# Substitutions in a minibinder against acyl carrier protein

A methionine on a helix of the target, an acyl carrier protein from Flavobacteriaceae, sits at the centre of the site that this 94-residue minibinder covers. All structures and outcomes here come from computation, and no affinity has been measured.

Target sequence: MDYIKKTIKDFFYEFIEDIELGDEEDYFESGIVNSLFAMQLVLFIEKTFKLQLTGEDLDIKKMNTINAVVELVNKKLEKVGQE

Starting binder: SRAEAAPFFNLRNMSLEDFEELLRITARILRAAKKRGGDGGEDILAILTAALASRSANRPEIAAYLAKIIEEADKTDDDEAIDEAISEIVSLLR

Predicted starting complex, target first:
């Protein structure tokens, strides 16, 4: 979804400034972000989209690209019936 | 495009309520990683300790409680000790 992806990319670029990050680029392996960022990303998602992420959702190794995060948010929002 | 955008992710300016939520999210992440046979605790401890130094530089008790959260998330499914450690950290930051 364009809105969800834009929202998530805007969050990323507030932290990483001026570094271009591909949508399928693993941002942990590149060293661009760390685990503190991942914890803050979860908080951002829960507050922004009014979601609660559960144990299966909290595999931060699988939340390693922009597209993976977008997929997770879309999946959770479809369960609520809205975006 | 500002560091102070809607998410309060600068730890220096994060409210205690949001920081408490961040700690609870951390515990959930650690527990989920343990269930998958992973280990994520030492990286998280070092990162949180360094980040909190800018907010509360003279609080070695906070580092001890962070280590306890990581240890307890690795050892048990019981949140009681984790909740107590989080509560102690929040109390020290008031």
């Amino acid at each position: 979804m364009d809105y969800i992806k834009k929202t998530i990319k805007d969050f990323f670029y507030e932290f990483i400034e001026d570094i271009e990050l591909g949508d399928e680029e693993d941002y942990f392996e590149s060293g661009i972000v760390n685990s503190l960022f991942a914890m803050q990303l979860v908080l951002f998602i829960e507050k922004t989209f009014k979601l609660q992420l559960t144990g299966e959702d909290l595999d931060i190794k699988k939340m390693n690209t922009i597209n993976a995060v977008v997929e997770l948010v879309n999946k959770k929002l479809e369960k609520v019936g809205q975006e | 495009s500002r560091a102070e955008a809607a998410p309060f992710f600068n730890l220096r300016n994060m409210s205690l309520e949001d920081f408490e939520e961040l700690l609870r999210i951390t515990a959930r992440i650690l527990r989920a990683a343990k269930k998958r046979g992973g280990d994520g605790g030492e990286d998280i401890l070092a990162i949180l300790t360094a980040a909190l130094a800018s907010r509360s530089a003279n609080r070695p008790e906070i580092a001890a409680y962070l280590a306890k959260i990581i240890e307890e998330a690795d050892k048990t499914d019981d949140d009681e000790a984790i909740d107590e450690a989080i509560s102690e950290i929040v109390s020290l930051l008031r």

That methionine is M39. In the starting model, binder L22, T26 and I29 from helix 2 surround it, together with I44 and L48 from helix 3. Each variant is built on and compared with the reference, the best design so far.

## L22E

Predicted binding change for L22E: a large decrease. Binder L22 packs against target M39 and Q40, whereas the glutamate variant has no reliable pose. The likely cost is placing a carboxylate where a hydrocarbon covered the methionine.

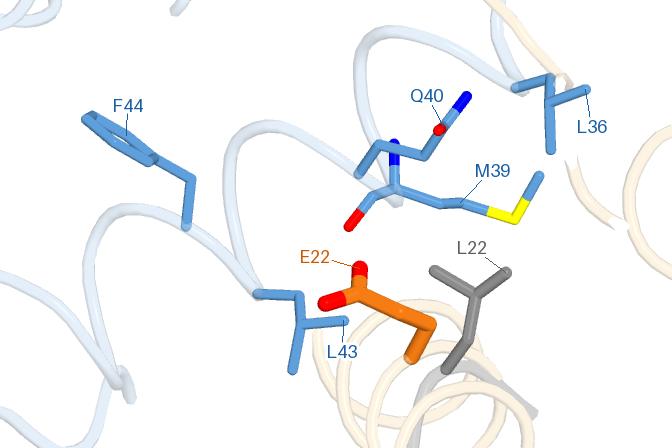
L22E overlaid on the reference pose near target M39, Q40 and L43, with the old side chain gray, the new one orange and target residues blue. In every panel, a dashed line is a polar contact in that particular model; the text counts only contacts that most of the models share.

## I47M

Within the binder, the I47M change greatly lowers predicted affinity. I47, on helix 3, rests against target N34 and L36, and with methionine the complex cannot be placed confidently. Both side chains are nonpolar, so the compact, branched shape of isoleucine may be what matters.

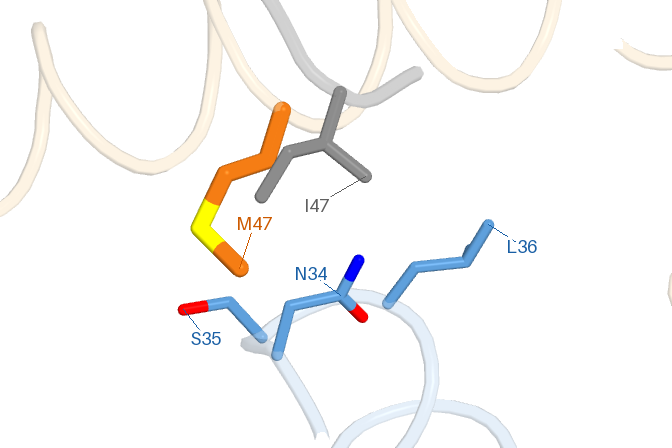
I47M overlaid on the reference pose beside target N34, S35 and L36.

## R36Y

Under the R36Y variant, interaction with the target is predicted to be disfavoured. Binder R36, on helix 2, lies against target D59 and forms a salt bridge with it. Tyrosine has no positive charge to offer, which may explain why its pose is uncertain.

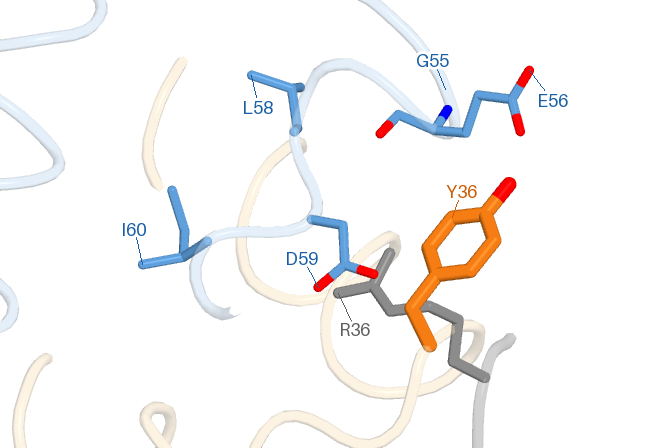
R36Y near target L58, D59 and I60.

## R2H

The computed change in binding for R2H is negligible. Neither arginine nor histidine keeps a steady target contact from this position at the start of binder helix 1.

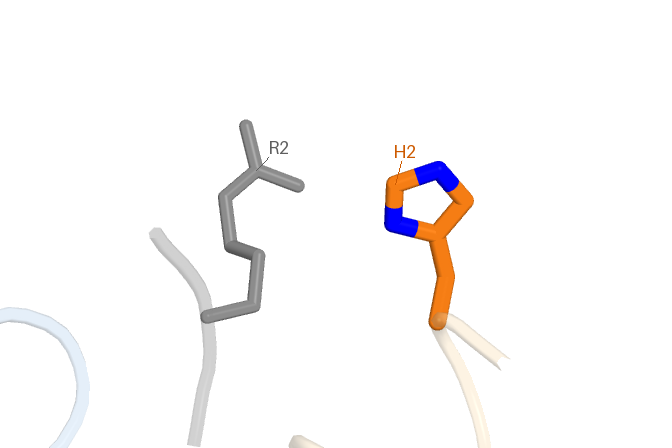
R2H with the old binder overlaid on the new pose, and no target residue near enough to draw.

## D43I

The D43I change decreases the binder's predicted affinity. Binder D43, on helix 3, hydrogen-bonds to target S35, which an isoleucine side chain cannot do. No dependable pose emerges, suggesting that a polar group suits this spot better.

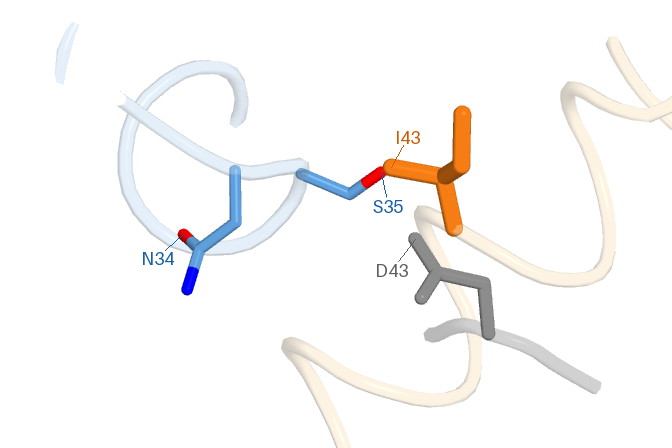
D43I overlaid on the reference pose beside target N34 and S35.

## I29M

With I29M, the modelled interaction is disfavoured. Binder I29 touches target M39, L58 and I60; methionine keeps M39 and L58 but loses I60. A slender, flexible chain seems to fill this hydrophobic pocket less well. The starting design remains the reference.

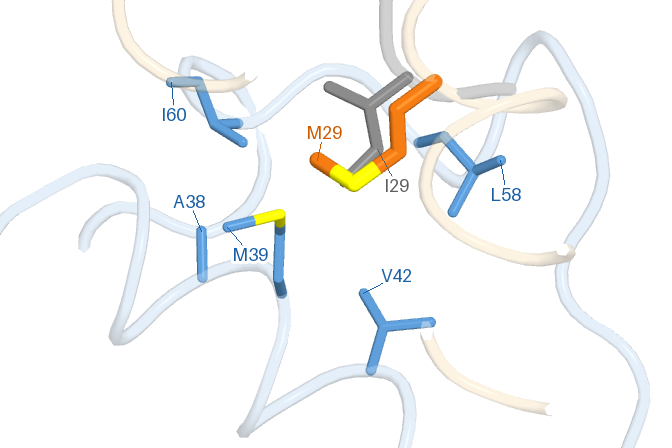
I29M among target M39, V42, L58 and I60.

## P7L

Predicted binding change for P7L: an increase. Proline, in binder helix 1, packs against target F44. Leucine instead meets target F15, L36 and F37, and its backbone hydrogen-bonds to Q40.

Binder F8 also gains packing with target L36, N10 a hydrogen bond to target Q40, and R2 a salt bridge to target D18, while binder E21 loses its bridge to target K47. Helix 1 appears to reseat, with leucine on a nonpolar patch. P7L enters the reference.

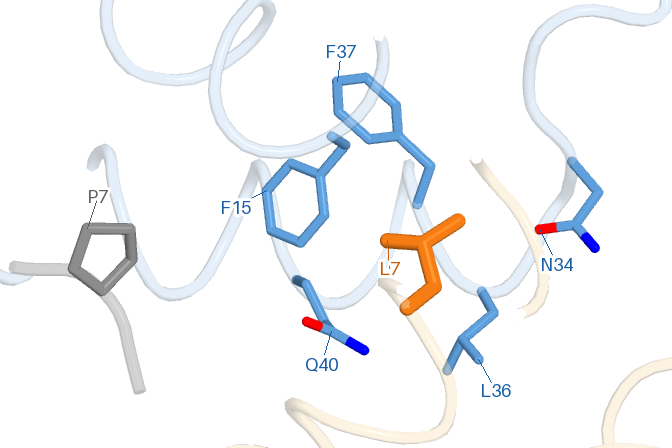
P7L near target F15, L36, F37 and Q40, with the old binder overlaid on the new pose.

## R2Q/N10Y/L48V

Together, R2Q/N10Y/L48V sharply reduce predicted affinity. In the reference, binder R2 pairs with target D18, N10 touches target F15 and hydrogen-bonds to Q40, and L48 packs on target M39. The variant has no trustworthy pose. Lost charge, added bulk or a shorter side chain could each contribute, and their effects cannot be separated.

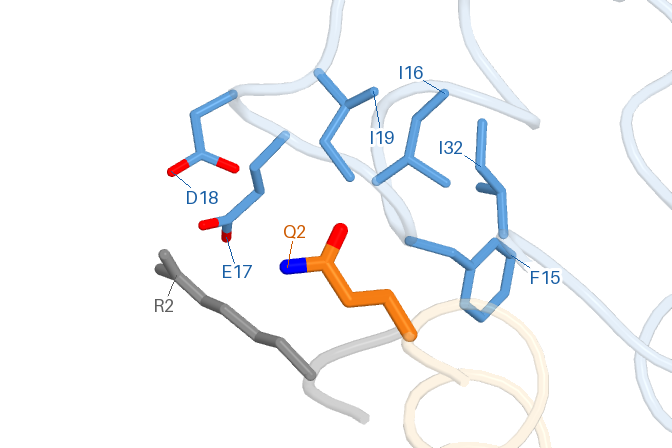
R2Q overlaid on the reference pose near target F15, E17 and D18.

## E4Q

Under the E4Q variant, the interaction is expected to be essentially unaffected. Both side chains only graze target N34 from helix 1, so the charge seems unimportant. A new contact between binder A32 and target G55 brings no evident benefit.

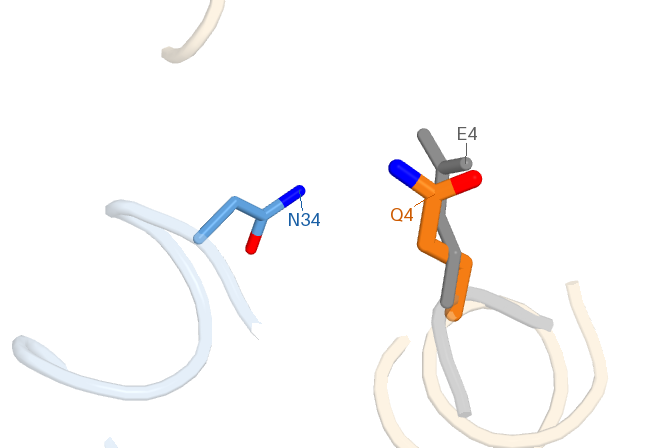
E4Q beside target N34.

## I29F

The computed change in binding for I29F is an increase. The ring keeps isoleucine's contacts with target M39 and L58 and adds V42, D59 and M63, although I60 drops out in this model. Binder R28 also packs on target L58, and binder I47 on target S35. A broad, rigid side chain probably fills the pocket more completely. I29F joins P7L in the reference.

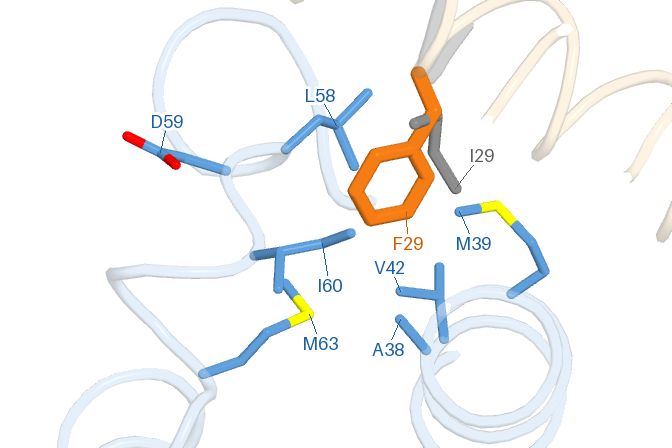
I29F among target M39, V42, L58, D59 and M63.

## L22K

In the binder, L22K greatly decreases predicted affinity. L22 now covers target M39, Q40 and L43, and lysine leaves the pose unresolved. With glutamate faring similarly, this position appears to reject charge of either sign.

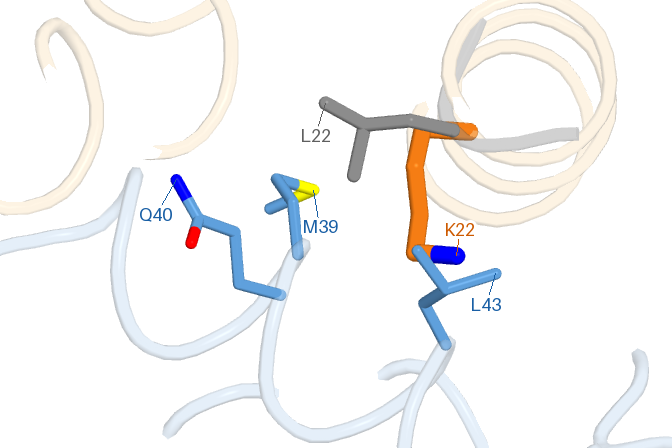
L22K overlaid on the reference pose beside target M39, Q40 and L43.

## R2L/A3K/F29I

With R2L/A3K/F29I, interaction is predicted to be disfavoured. Binder position 2 trades salt bridges to target E17 and D18 for packing on F15, V33, N34 and F37. Position 3, previously a faint contact, now packs on target F15 and E17 and hydrogen-bonds to the E14 and F15 backbone.

At binder position 29, however, isoleucine retains only target M39, and binder R28 stops packing on target L58. The poorer filling fits the earlier comparison of isoleucine and phenylalanine, though the other substitutions may share responsibility.

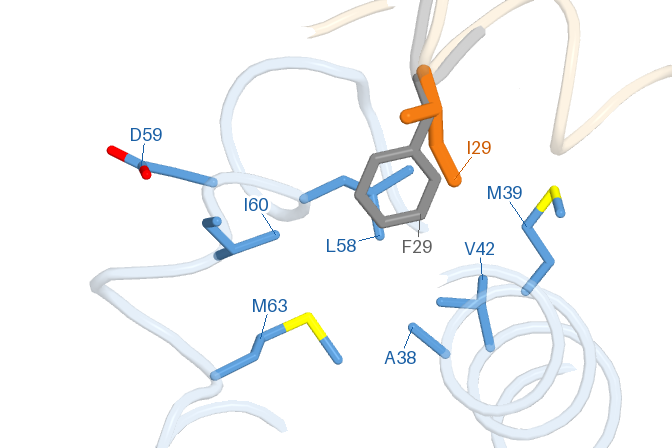
F29I among target M39, V42, L58, D59 and M63.

## A3L

Predicted binding change for A3L: none of note. Binder A3 brushes target F15, I16, I32 and V33, while leucine packs properly against F15 and V33. The contacts do not explain why this brings no gain.

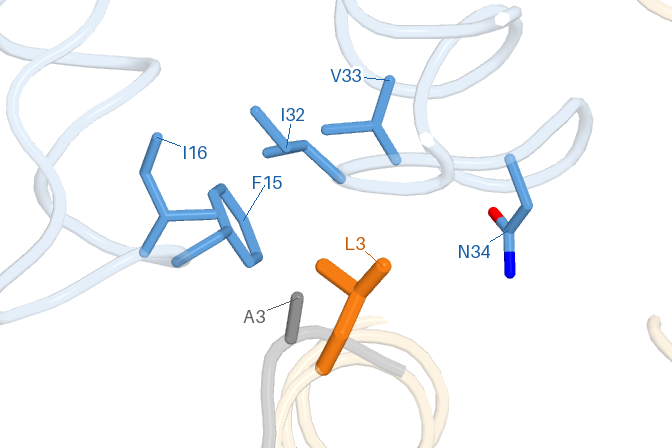
A3L near target F15, I16, I32 and V33.

## F29M

The F29M change lowers the binder's modelled affinity. Methionine touches target A38, M39 and L58 but gives up the ring's contacts with V42, D59 and M63. Binder R36 also loses a hydrogen bond to the target L58 backbone, while binder I47 gains contact with M39. Methionine has now ranked below both isoleucine and phenylalanine, so hydrophobicity alone seems insufficient here.

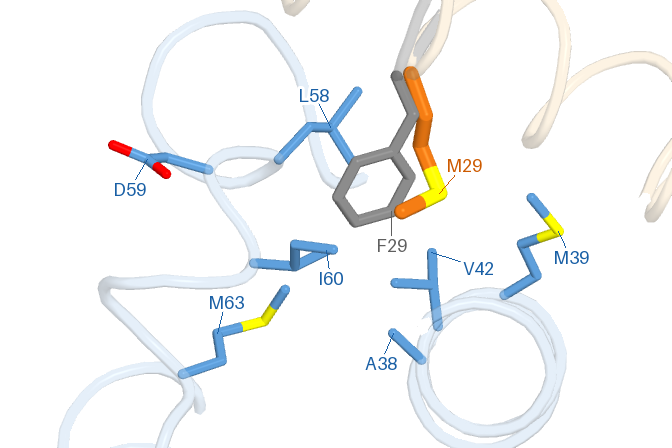
F29M among target A38, M39, V42, L58 and M63.

## T26I

Under the T26I variant, predicted interaction is about the same. Threonine and isoleucine both pack on target M39, so the hydroxyl appears dispensable. Small shifts elsewhere may offset each other: binder E21 regains its bridge to target K47 and binder F29 reaches target I60, but binder L7 loses target L36.

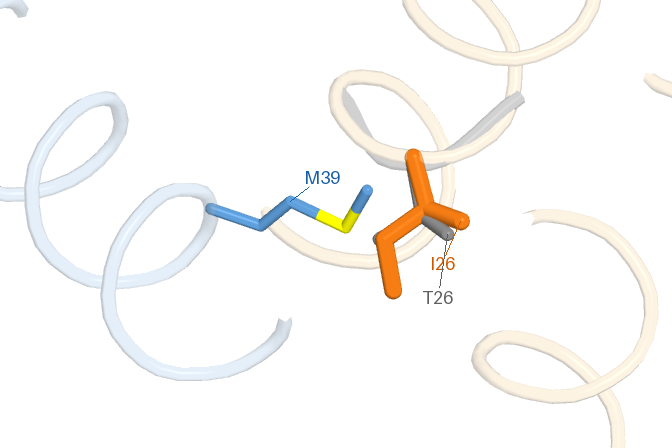
T26I beside target M39.

## A6K

The computed change in binding for A6K is negligible. Lysine keeps alanine's packing on target F15, adding a salt bridge to E17 and a hydrogen bond to the E14 backbone. At the edge of the site, such bonds may do little more than replace bonds to water.

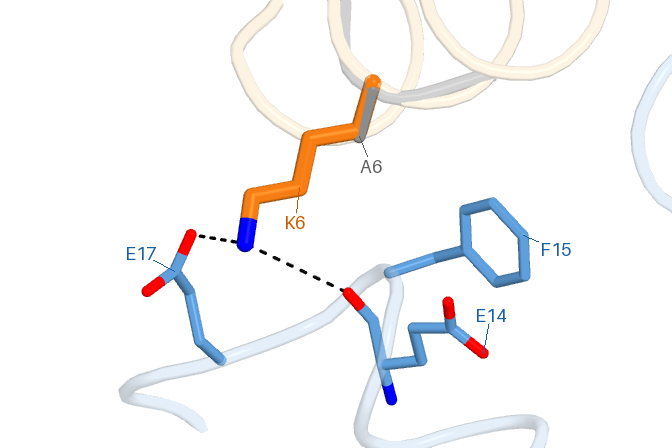
A6K near target E14, F15 and E17.

## A6K/T26G/D43E

The A6K/T26G/D43E changes leave predicted affinity roughly unaltered. Binder K6 again engages target E14, F15 and E17. G26 all but loses target M39, while binder I25 and I47 gain contact with it. Binder D43 only skims target S35 in this reference, whereas E43 hydrogen-bonds to its side chain and backbone. A loss at position 26 could be masked by a gain at 43, or both could be minor.

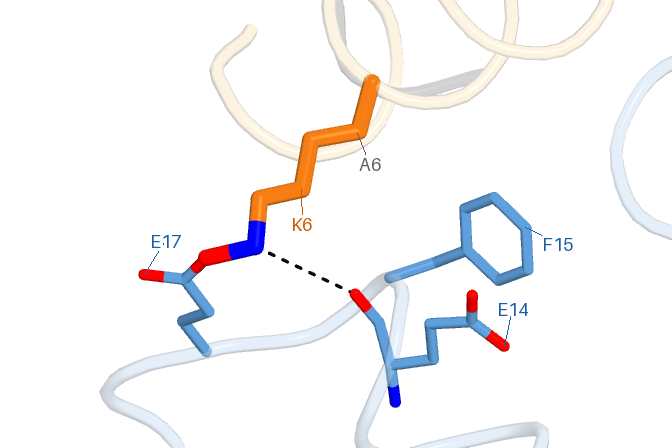
A6K, from the triple variant, near target E14, F15 and E17.

## A3L/E21R/A50V

With A3L/E21R/A50V, the modelled interaction is favoured. Binder E21 packs on target L43 but places its negative charge close to target E46. Arginine keeps the packing, forms a salt bridge with E46 and hydrogen-bonds to the target L51 backbone. Binder R28 also gains contact with target Q52.

Binder L3 packs on target F15 and V33, as it did without benefit alone, and position 50 makes no steady target contact before or after. The charge reversal is therefore a plausible explanation, but no variant isolates it. All three substitutions are kept.

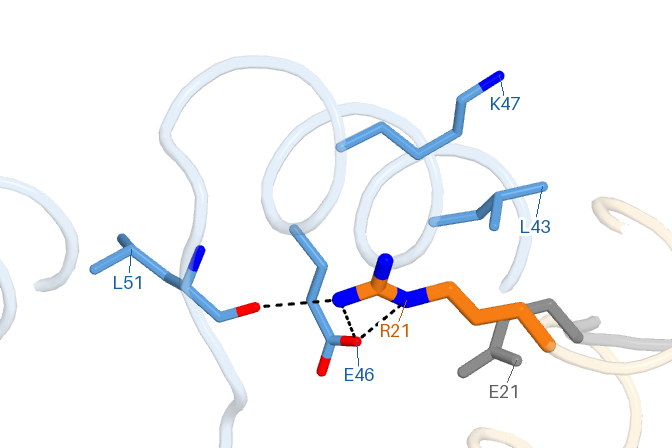
E21R near target L43, E46, K47 and L51.

## The final design

The best design overall carries A3L/P7L/E21R/I29F/A50V. Its interface is confidently modelled, and its predicted binding is far better than that of the starting design.

Final binder: SRLEAALFFNLRNMSLEDFERLLRITARFLRAAKKRGGDGGEDILAILTVALASRSANRPEIAAYLAKIIEEADKTDDDEAIDEAISEIVSLLR

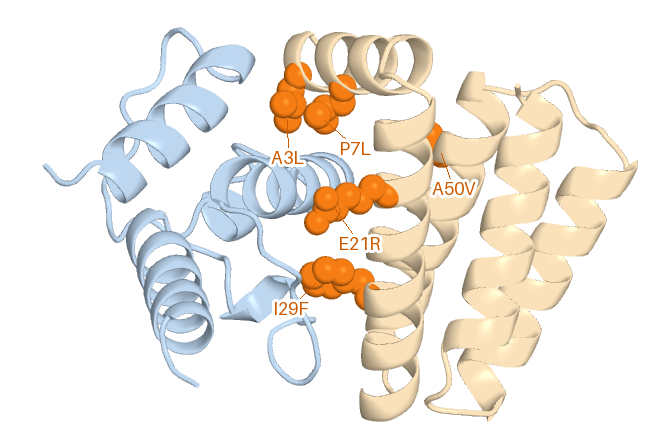
The final complex, with the target pale blue, the binder pale orange and side chains that differ from the start as orange spheres.

## What this target wants

The predictions favor nonpolar cover around target M39. Binder position 22 suits leucine over M39, Q40 and L43. Position 29 suits phenylalanine, ahead of isoleucine and then methionine, in the pocket lined by target M39, V42, L58, I60 and M63. Leucine at binder position 7 covers target F15, L36 and F37, and isoleucine at 47 fits against target L36.

Around this core, the models favor arginine facing the target's acids: binder R36 at D59 and, less certainly, binder R21 beside R28 at E46. An acidic side chain at binder position 43 suits target S35. The single substitutions tried at binder positions 2, 3, 4, 6 and 26 make little predicted difference, even when they add contacts.

The predictions argue against charge at binder position 22, methionine at 29 or 47, tyrosine at 36, isoleucine at 43 and the R2Q/N10Y/L48V combination.